# Fitting a Nanobody to a MarR Family Regulator

How can one binder satisfy a surface that mixes greasy side chains, charged groups and exposed backbone? Covering hydrocarbon is generally favorable, but polar groups stripped of water need new partners. Our target, a MarR family transcriptional regulator from Halobacteria (possibly a single domain of it), poses this problem to a nanobody.

Target sequence: MSTSERRLTVPNEIASPQAKLVYLAVHVTDEPTVTRLQQLLGLSKLTLLPLLASLDDRDLVRRTEDGYVGR

Starting nanobody: QVQLVESGGGLVQAGGSLRLSCAASGSISDILSMGWYRQAPGKQRELVAAINIFGNPNYADSVKGRFTISRGNAKNTVYLQMNSLSVEDTAVYYCAALAAPPTVVVRGGEEYNYWGQGTQVTVSS

This is the structural model for those sequences.
């Protein structure tokens, strides 16, 4: 694993702690596919996808073919 | 601000068990994850176990099958059940929490921003 240091700003407009954790997971995961995010967070698609969609609507993440990337 | 208070450390013989507790207070609604790190003399601090707000645990390979992390009903308390202890488990154990600050620093997968003062666990042979 890389040992690089990164600073991430968590926007205050993300109201729920659940959405904040999903935001962080997308930004810290290399190639964050939906499957990798499910495994990391311990969530079903039924719980994860609405959280990702909410973040995407706010332009905080962006959907890709197999997953998401941080904006 | 989040404050973390550990308890349950002490001296135990090899093969024995201890249960650590960590209670969080303050701005606890912002806690995203809580867990335990340990540091032995002359070693780097290492993750032992963590549990996120969804209830998903994560363990270091060295403790899998022996240690169990769980959280209390109010989500502001975590427990670490440590079984089959050996002298290699001797360390200061720190409770840690990730709360949603405006900025987090990510270094080698470590993103916890609040820390307890630590509790000594000593395993004698």
């Amino acid at each position: 694993m890389s040992t690089s240091e990164r600073r991430l700003t968590v926007p205050n407009e993300i109201a729920s702690p659940q959405a904040k954790l999903v935001y962080l997971a997308v930004h810290v995961t290399d190639e964050p596919t939906v499957t990798r995010l499910q495994q990391l967070l311990g969530l079903s698609k039924l719980t994860l996808l609405p959280l990702l969609a909410s973040l995407d609507d706010r332009d905080l993440v962006r959907r890709t073919e197999d997953g998401y990337v941080g904006r | 601000q989040v404050q973390l208070v550990e308890s349950g450390g002490g001296l135990v013989q090899a093969g024995g068990s201890l249960r650590l507790s960590c209670a969080a207070s303050g701005s606890i609604s912002d806690i995203l994850s809580m867990g335990w790190y340990r540091q032995a003399p002359g070693k780097q601090r290492e993750l032992v176990a963590a549990i996120n707000i969804f209830g998903n645990p994560n363990y270091a390979d060295s403790v899998k099958g022996r240690f169990t992390i769980s959280r209390g009903n109010a989500k502001n308390t975590v427990y670490l059940q440590m079984n089959s202890l050996s002298v290699e488990d001797t360390a200061v154990y720190y409770c840690a929490a990730l709360a949603a600050p405006p900025t987090v620093v990510v270094r080698g997968g470590e993103e916890y921003n609040y820390w307890g003062q630590g509790t000594q666990v000593t395993v004698s042979s």

All structures and binding effects here are computed, and only experiments could confirm them. Numbering runs sequentially along each chain and follows no antibody scheme. Mutations always belong to the nanobody, whose binding loops are CDR1, CDR2 and CDR3. Each step is compared with the parent sequence, the best design so far, which changes only when a variant improves on it.

## 1. Ser33Leu, Val106Trp, Gly108Pro

Q: Ser33 in CDR1 has no stable partner. In CDR3, Val106 hydrogen-bonds to the target's Arg6 backbone and touches Leu8 and Val28, while Gly108 grazes target Ser4. What do three larger residues do?

A: Together they are predicted to be advantageous, and all enter the parent sequence. Leu33 meets target Leu40, and Pro108 meets target Arg6. Trp106 keeps valine's contacts and adds packing against Arg6, Arg7 and His27. The extra buried surface probably outweighs some lost CDR2 contacts.

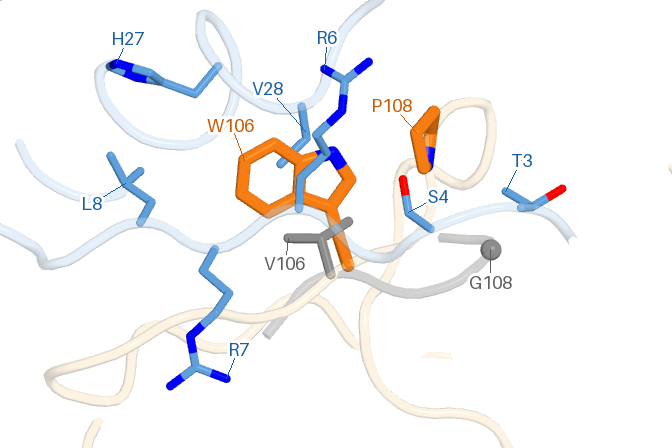
Val106Trp and Gly108Pro near target Arg6, Leu8 and His27, with old side chains gray, new ones orange and target residues blue. Throughout, dashed lines are the polar contacts of just the one model drawn; only those that persist from model to model count as bonds in the text.

## 2. Asp30Tyr, Asn52Phe

Q: Asp30 in CDR1 makes no lasting contact, while Asn52 in CDR2 hydrogen-bonds to the target's Leu41 backbone. Can aromatic rings serve here?

A: The pair is predicted to be severely damaging, and no reliable bound structure emerges. Phenylalanine's side chain cannot supply asparagine's hydrogen bond, which may contribute.

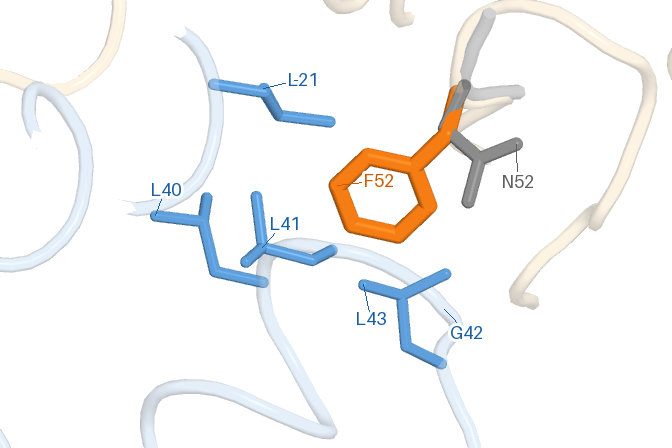
Asn52Phe, laid onto the parent's pose, near target Leu21, Leu40 and Leu41.

## 3. Pro102Ser, Val105Thr

Q: In CDR3, Pro102 pairs with the target's Val10 backbone, and Val105 rests against target Glu5 and Arg7. What happens with hydroxyl groups at both?

A: This is predicted to be damaging. Ser102 keeps the backbone bond, but Thr105 retains only target Arg7. Losing proline's rigidity and some nonpolar contact may loosen the loop.

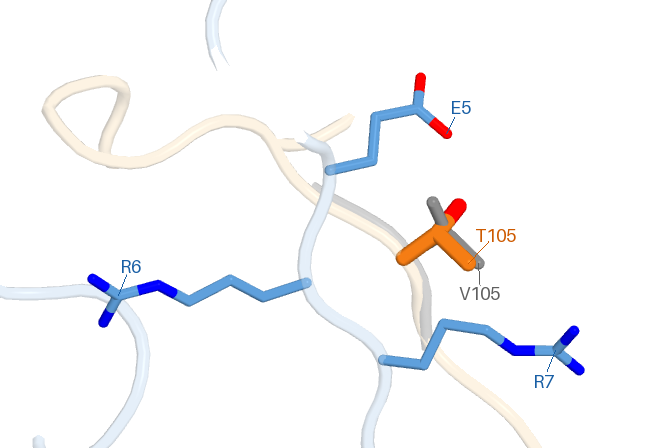
Val105Thr beside target Glu5, Arg6 and Arg7.

## 4. Val104Leu, Trp106Leu

Q: Val104 bonds to the target's Leu8 backbone and touches Leu24. Trp106 spans the target's strand at Arg6 to Leu8 and its helix at His27 and Val28. How do two leucines compare?

A: They are predicted to be highly damaging, leaving the binding geometry uncertain. Leucine might crowd position 104 while underfilling position 106.

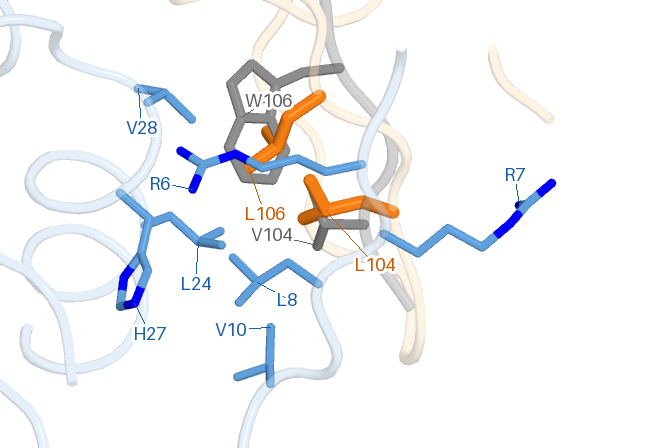
Val104Leu and Trp106Leu near target Leu8, Leu24 and His27.

## 5. Ile53Tyr, Trp106Ile

Q: Ile53 in CDR2 touches target Pro17, and Trp106 bridges strand and helix. Suppose one position gains a ring and the other loses one?

A: The exchange is predicted to be damaging. Tyr53 still meets Pro17. Ile106 keeps the backbone bond but loses target Arg7, suggesting that it covers this patch less fully than tryptophan.

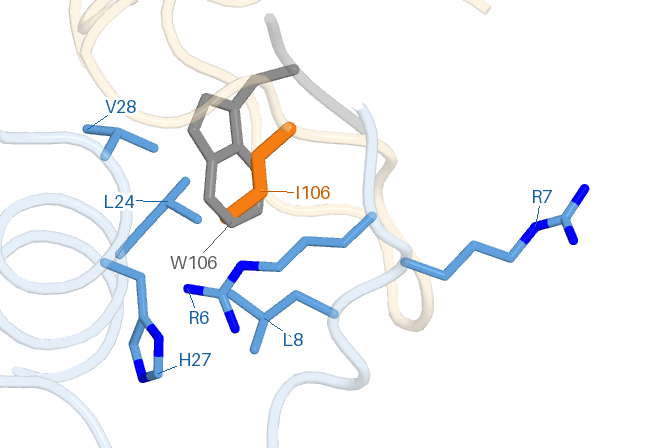
Trp106Ile among target Arg6, Arg7, His27 and Val28.

## 6. Ala99His, Ala100Val

Q: Both CDR3 alanines only brush target Leu24. What does added bulk bring?

A: Here it is predicted to be damaging. Val100 reaches target Val10, but His99 finds no steady partner. The nanobody's Leu98 and Val104 both lose target Leu24, so the loop may be displaced.

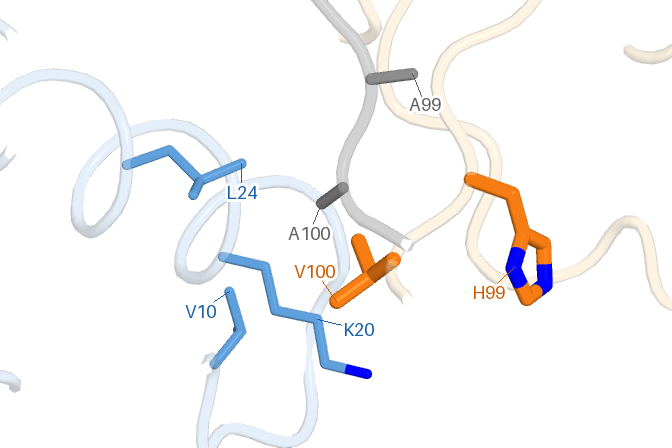
Ala99His and Ala100Val near target Val10, Lys20 and Leu24.

## 7. Pro101Tyr, Thr103Gln

Q: In CDR3, Pro101 skims target Val10, and Thr103 skims target Arg7 to Thr9. Does longer reach matter?

A: These mutations are predicted to be damaging. Gln103 hydrogen-bonds to target Arg7, but Tyr101 stays unengaged and Pro102 loses its backbone bond to target Val10. Pro101 may help shape the loop for that pairing.

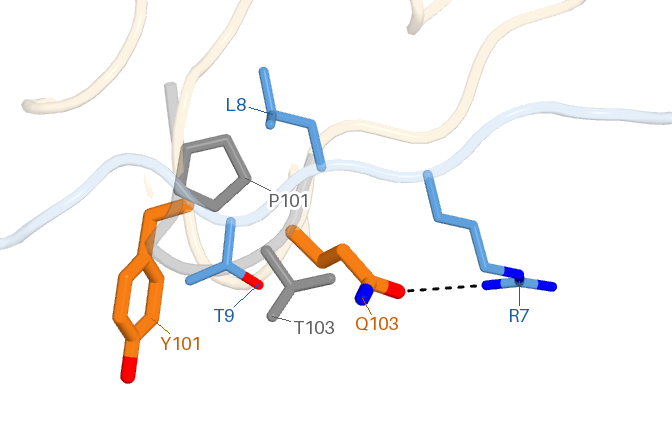
Pro101Tyr and Thr103Gln with target Arg7, Leu8 and Thr9.

## 8. Asn56His, Leu98Tyr

Q: Asn56 in CDR2 lightly contacts target Gly42 and Leu43, while Leu98 in CDR3 leans on target Leu24. How do polar rings fare?

A: They are predicted to be strongly damaging. With no dependable pose, we can only suspect that tyrosine is too bulky for this leucine-rich patch.

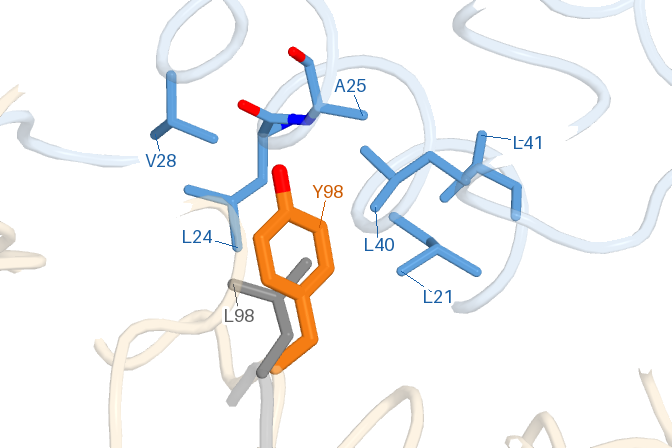
Leu98Tyr near target Leu21, Leu24, Val28 and Leu40.

## 9. Pro57Thr, Glu111Asp

Q: Pro57 in CDR2 lacks a steady contact, and Glu111 in CDR3 lies against target Leu40. What follows from replacing the proline and shortening the acid?

A: The combination is predicted to be advantageous and becomes the parent sequence. Asp111 keeps Leu40 and gains a salt bridge to target Arg36, while Thr57 just grazes target Gly42. The shorter acid plausibly positions its charge better, though neither mutation is tested alone.

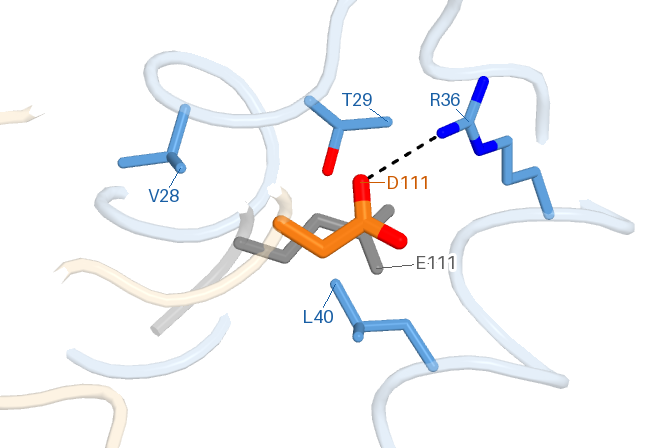
Glu111Asp beside target Arg36 and Leu40.

## 10. Asn56Leu, Ala99Ser, Asp111Ser

Q: Asn56 now rests on target Gly42, Ala99 brushes target Leu24, and Asp111 pairs with target Arg36. What if polarity is redistributed?

A: The result is predicted to be severely damaging. Leu56 and Ser99 make only glancing contacts. Ser111 keeps target Leu40 but lacks the salt bridge, a likely part of the cost.

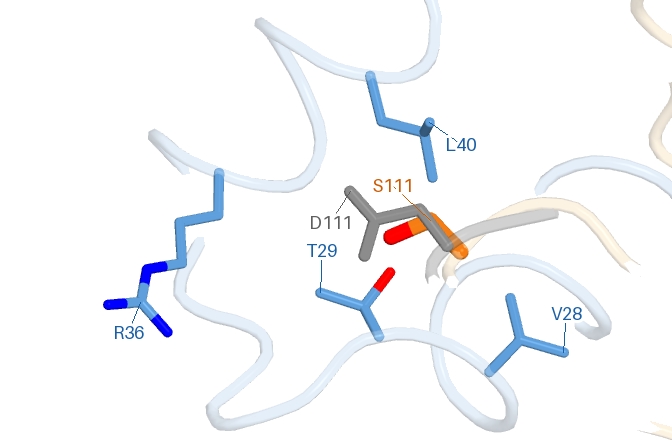
Asp111Ser beside target Arg36 and Leu40.

## 11. Pro102Ser, Trp106Val

Q: Pro102 bonds to target Val10, and Trp106 stretches from target Arg6 across to His27. How does serine combine with the original valine?

A: This pairing is predicted to be highly damaging, with no trustworthy pose. The milder loss in step 3 also involves Ser102, which points tentatively to the missing tryptophan.

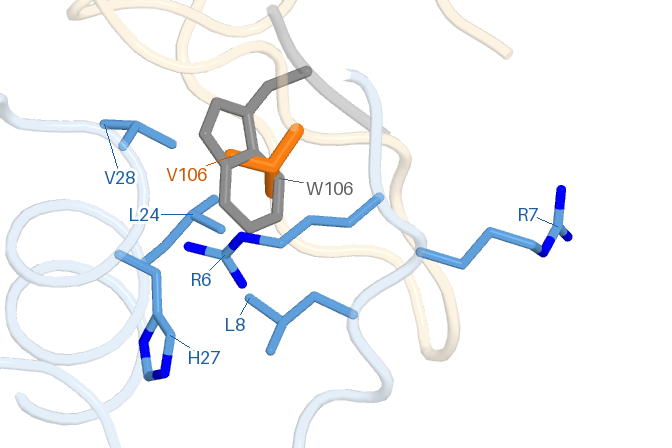
Trp106Val near target Arg6, Leu8, His27 and Val28.

## 12. Leu32Met, Glu110Leu

Q: Leu32 in CDR1 contacts target Lys20 and Leu21, while Glu110 in CDR3 hardly reaches target Val28. What do methionine and leucine offer?

A: They are predicted to be damaging. Met32 adds target Pro17, and Leu110 remains marginal. The contacts do not explain the loss.

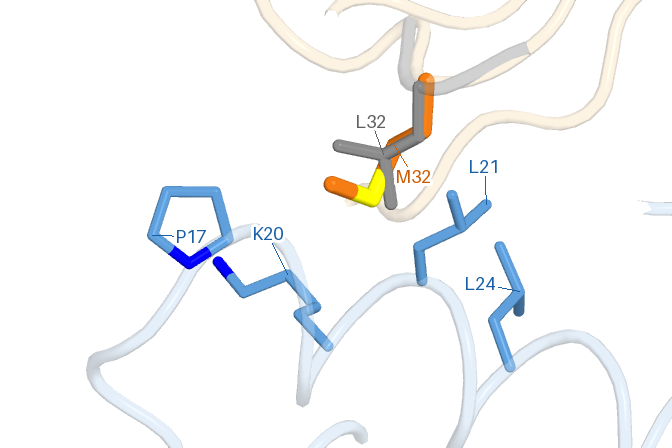
Leu32Met beside target Pro17, Lys20 and Leu21.

## 13. Phe54His, Asp111Tyr

Q: Phe54 in CDR2 covers target Pro17 and Gln18, and Asp111 engages target Arg36 and Leu40. Can histidine and tyrosine stand in?

A: The substitution is predicted to be strongly damaging, and the nanobody cannot be placed with confidence. Losing the negative charge and making the ring at 54 more polar could both matter.

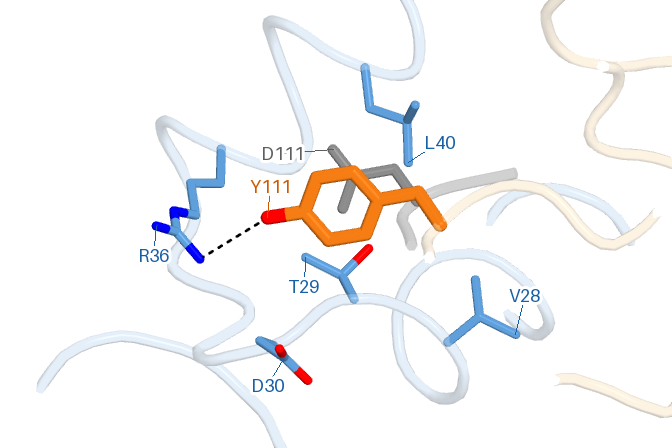
Asp111Tyr near target Asp30, Arg36 and Leu40.

## 14. Phe54Lys, Asp111Tyr, Tyr112Leu

Q: Phe54 and Asp111 have those same partners, and Tyr112 in CDR3 touches target Leu40. What if all three change?

A: The trio is predicted to be severely damaging. Lys54 keeps only target Gln18, Tyr111 holds target Leu40 without a salt bridge, and Leu112 disengages. Packing and charge pairing probably suffer together.

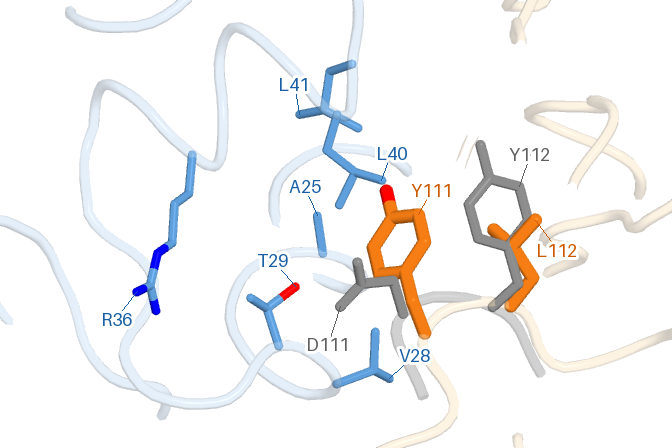
Asp111Tyr and Tyr112Leu near target Arg36, Leu40 and Leu41.

## 15. Ala50Val, Tyr112Phe

Q: Ala50 in CDR2 grazes target Leu40, on which Tyr112 rests. What comes of making both more hydrophobic?

A: This is predicted to be advantageous, and both mutations join the parent sequence. Phe112 keeps Leu40, Val50 brushes target Gln39, Leu40 and Gly42, and Leu33 gains target Leu41. A snugger nonpolar cluster is a plausible reason.

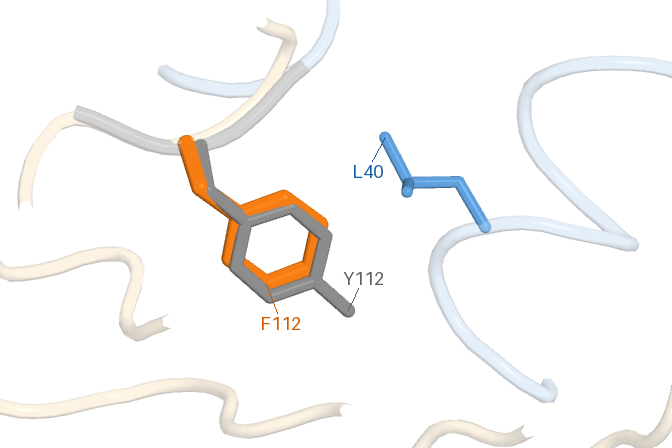
Tyr112Phe beside target Leu40.

## 16. Asn58Arg, Val105Glu

Q: Asn58 in CDR2 hydrogen-bonds to the target's Gln39 backbone, and Val105 touches target Glu5. How do charged replacements behave?

A: They are predicted to be highly damaging. Glu105 forms a salt bridge with target Arg7, but Arg58 trades its hydrogen bond for contact with target Leu40, and Leu33 loses both its leucine partners. Those losses apparently outweigh the new bridge.

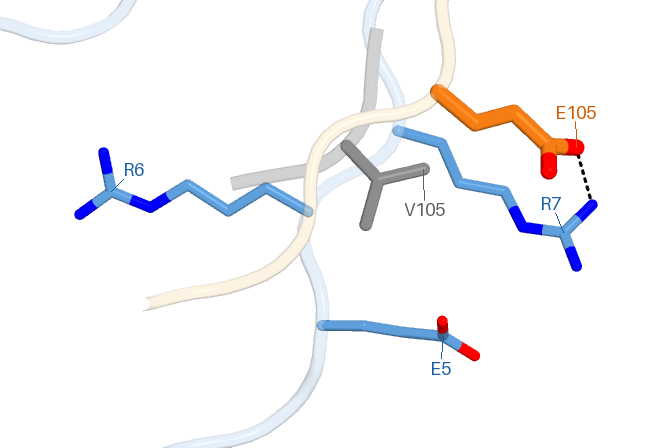
Val105Glu beside target Glu5, Arg6 and Arg7.

## What this target wants

The best design combines steps 1, 9 and 15. It is predicted to be far better than the start, and its interface is modelled with moderate confidence.

Final nanobody: QVQLVESGGGLVQAGGSLRLSCAASGSISDILLMGWYRQAPGKQRELVAVINIFGNTNYADSVKGRFTISRGNAKNTVYLQMNSLSVEDTAVYYCAALAAPPTVVWRPGEDFNYWGQGTQVTVSS

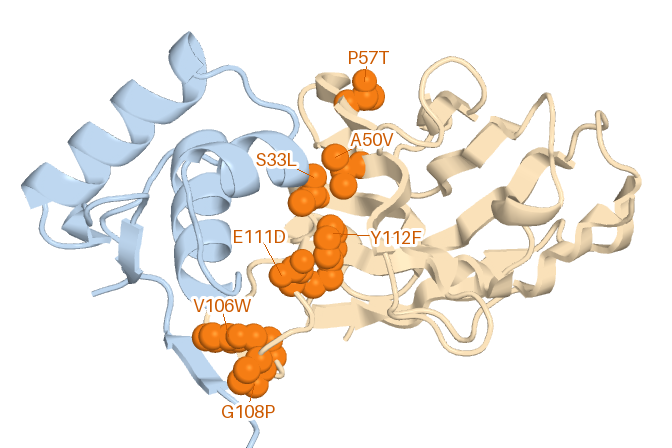
The final complex, with the target pale blue, the nanobody pale orange and side chains that differ from the start as orange spheres.

The predictions favor a CDR3 whose backbone at 102, 104 and 106 pairs with target Val10, Leu8 and Arg6, with a broad tryptophan at 106 reaching the helix. They favor modest aliphatic residues at 98 and 104 against target Leu24, hydrophobic ones at 33, 50 and 112 around target Leu40, and phenylalanine at 54 over target Pro17. The preferred polar anchors are aspartate at 111, facing target Arg36, and asparagines at 52 and 58, bonding to the target's backbone.

Because the mutations come in groups, each preference is an inference. With that caution, the predictions argue against shrinking 106, neutralizing 111, enlarging 98 through 101, or giving up a hydrogen bond to the target's backbone for a new side-chain contact.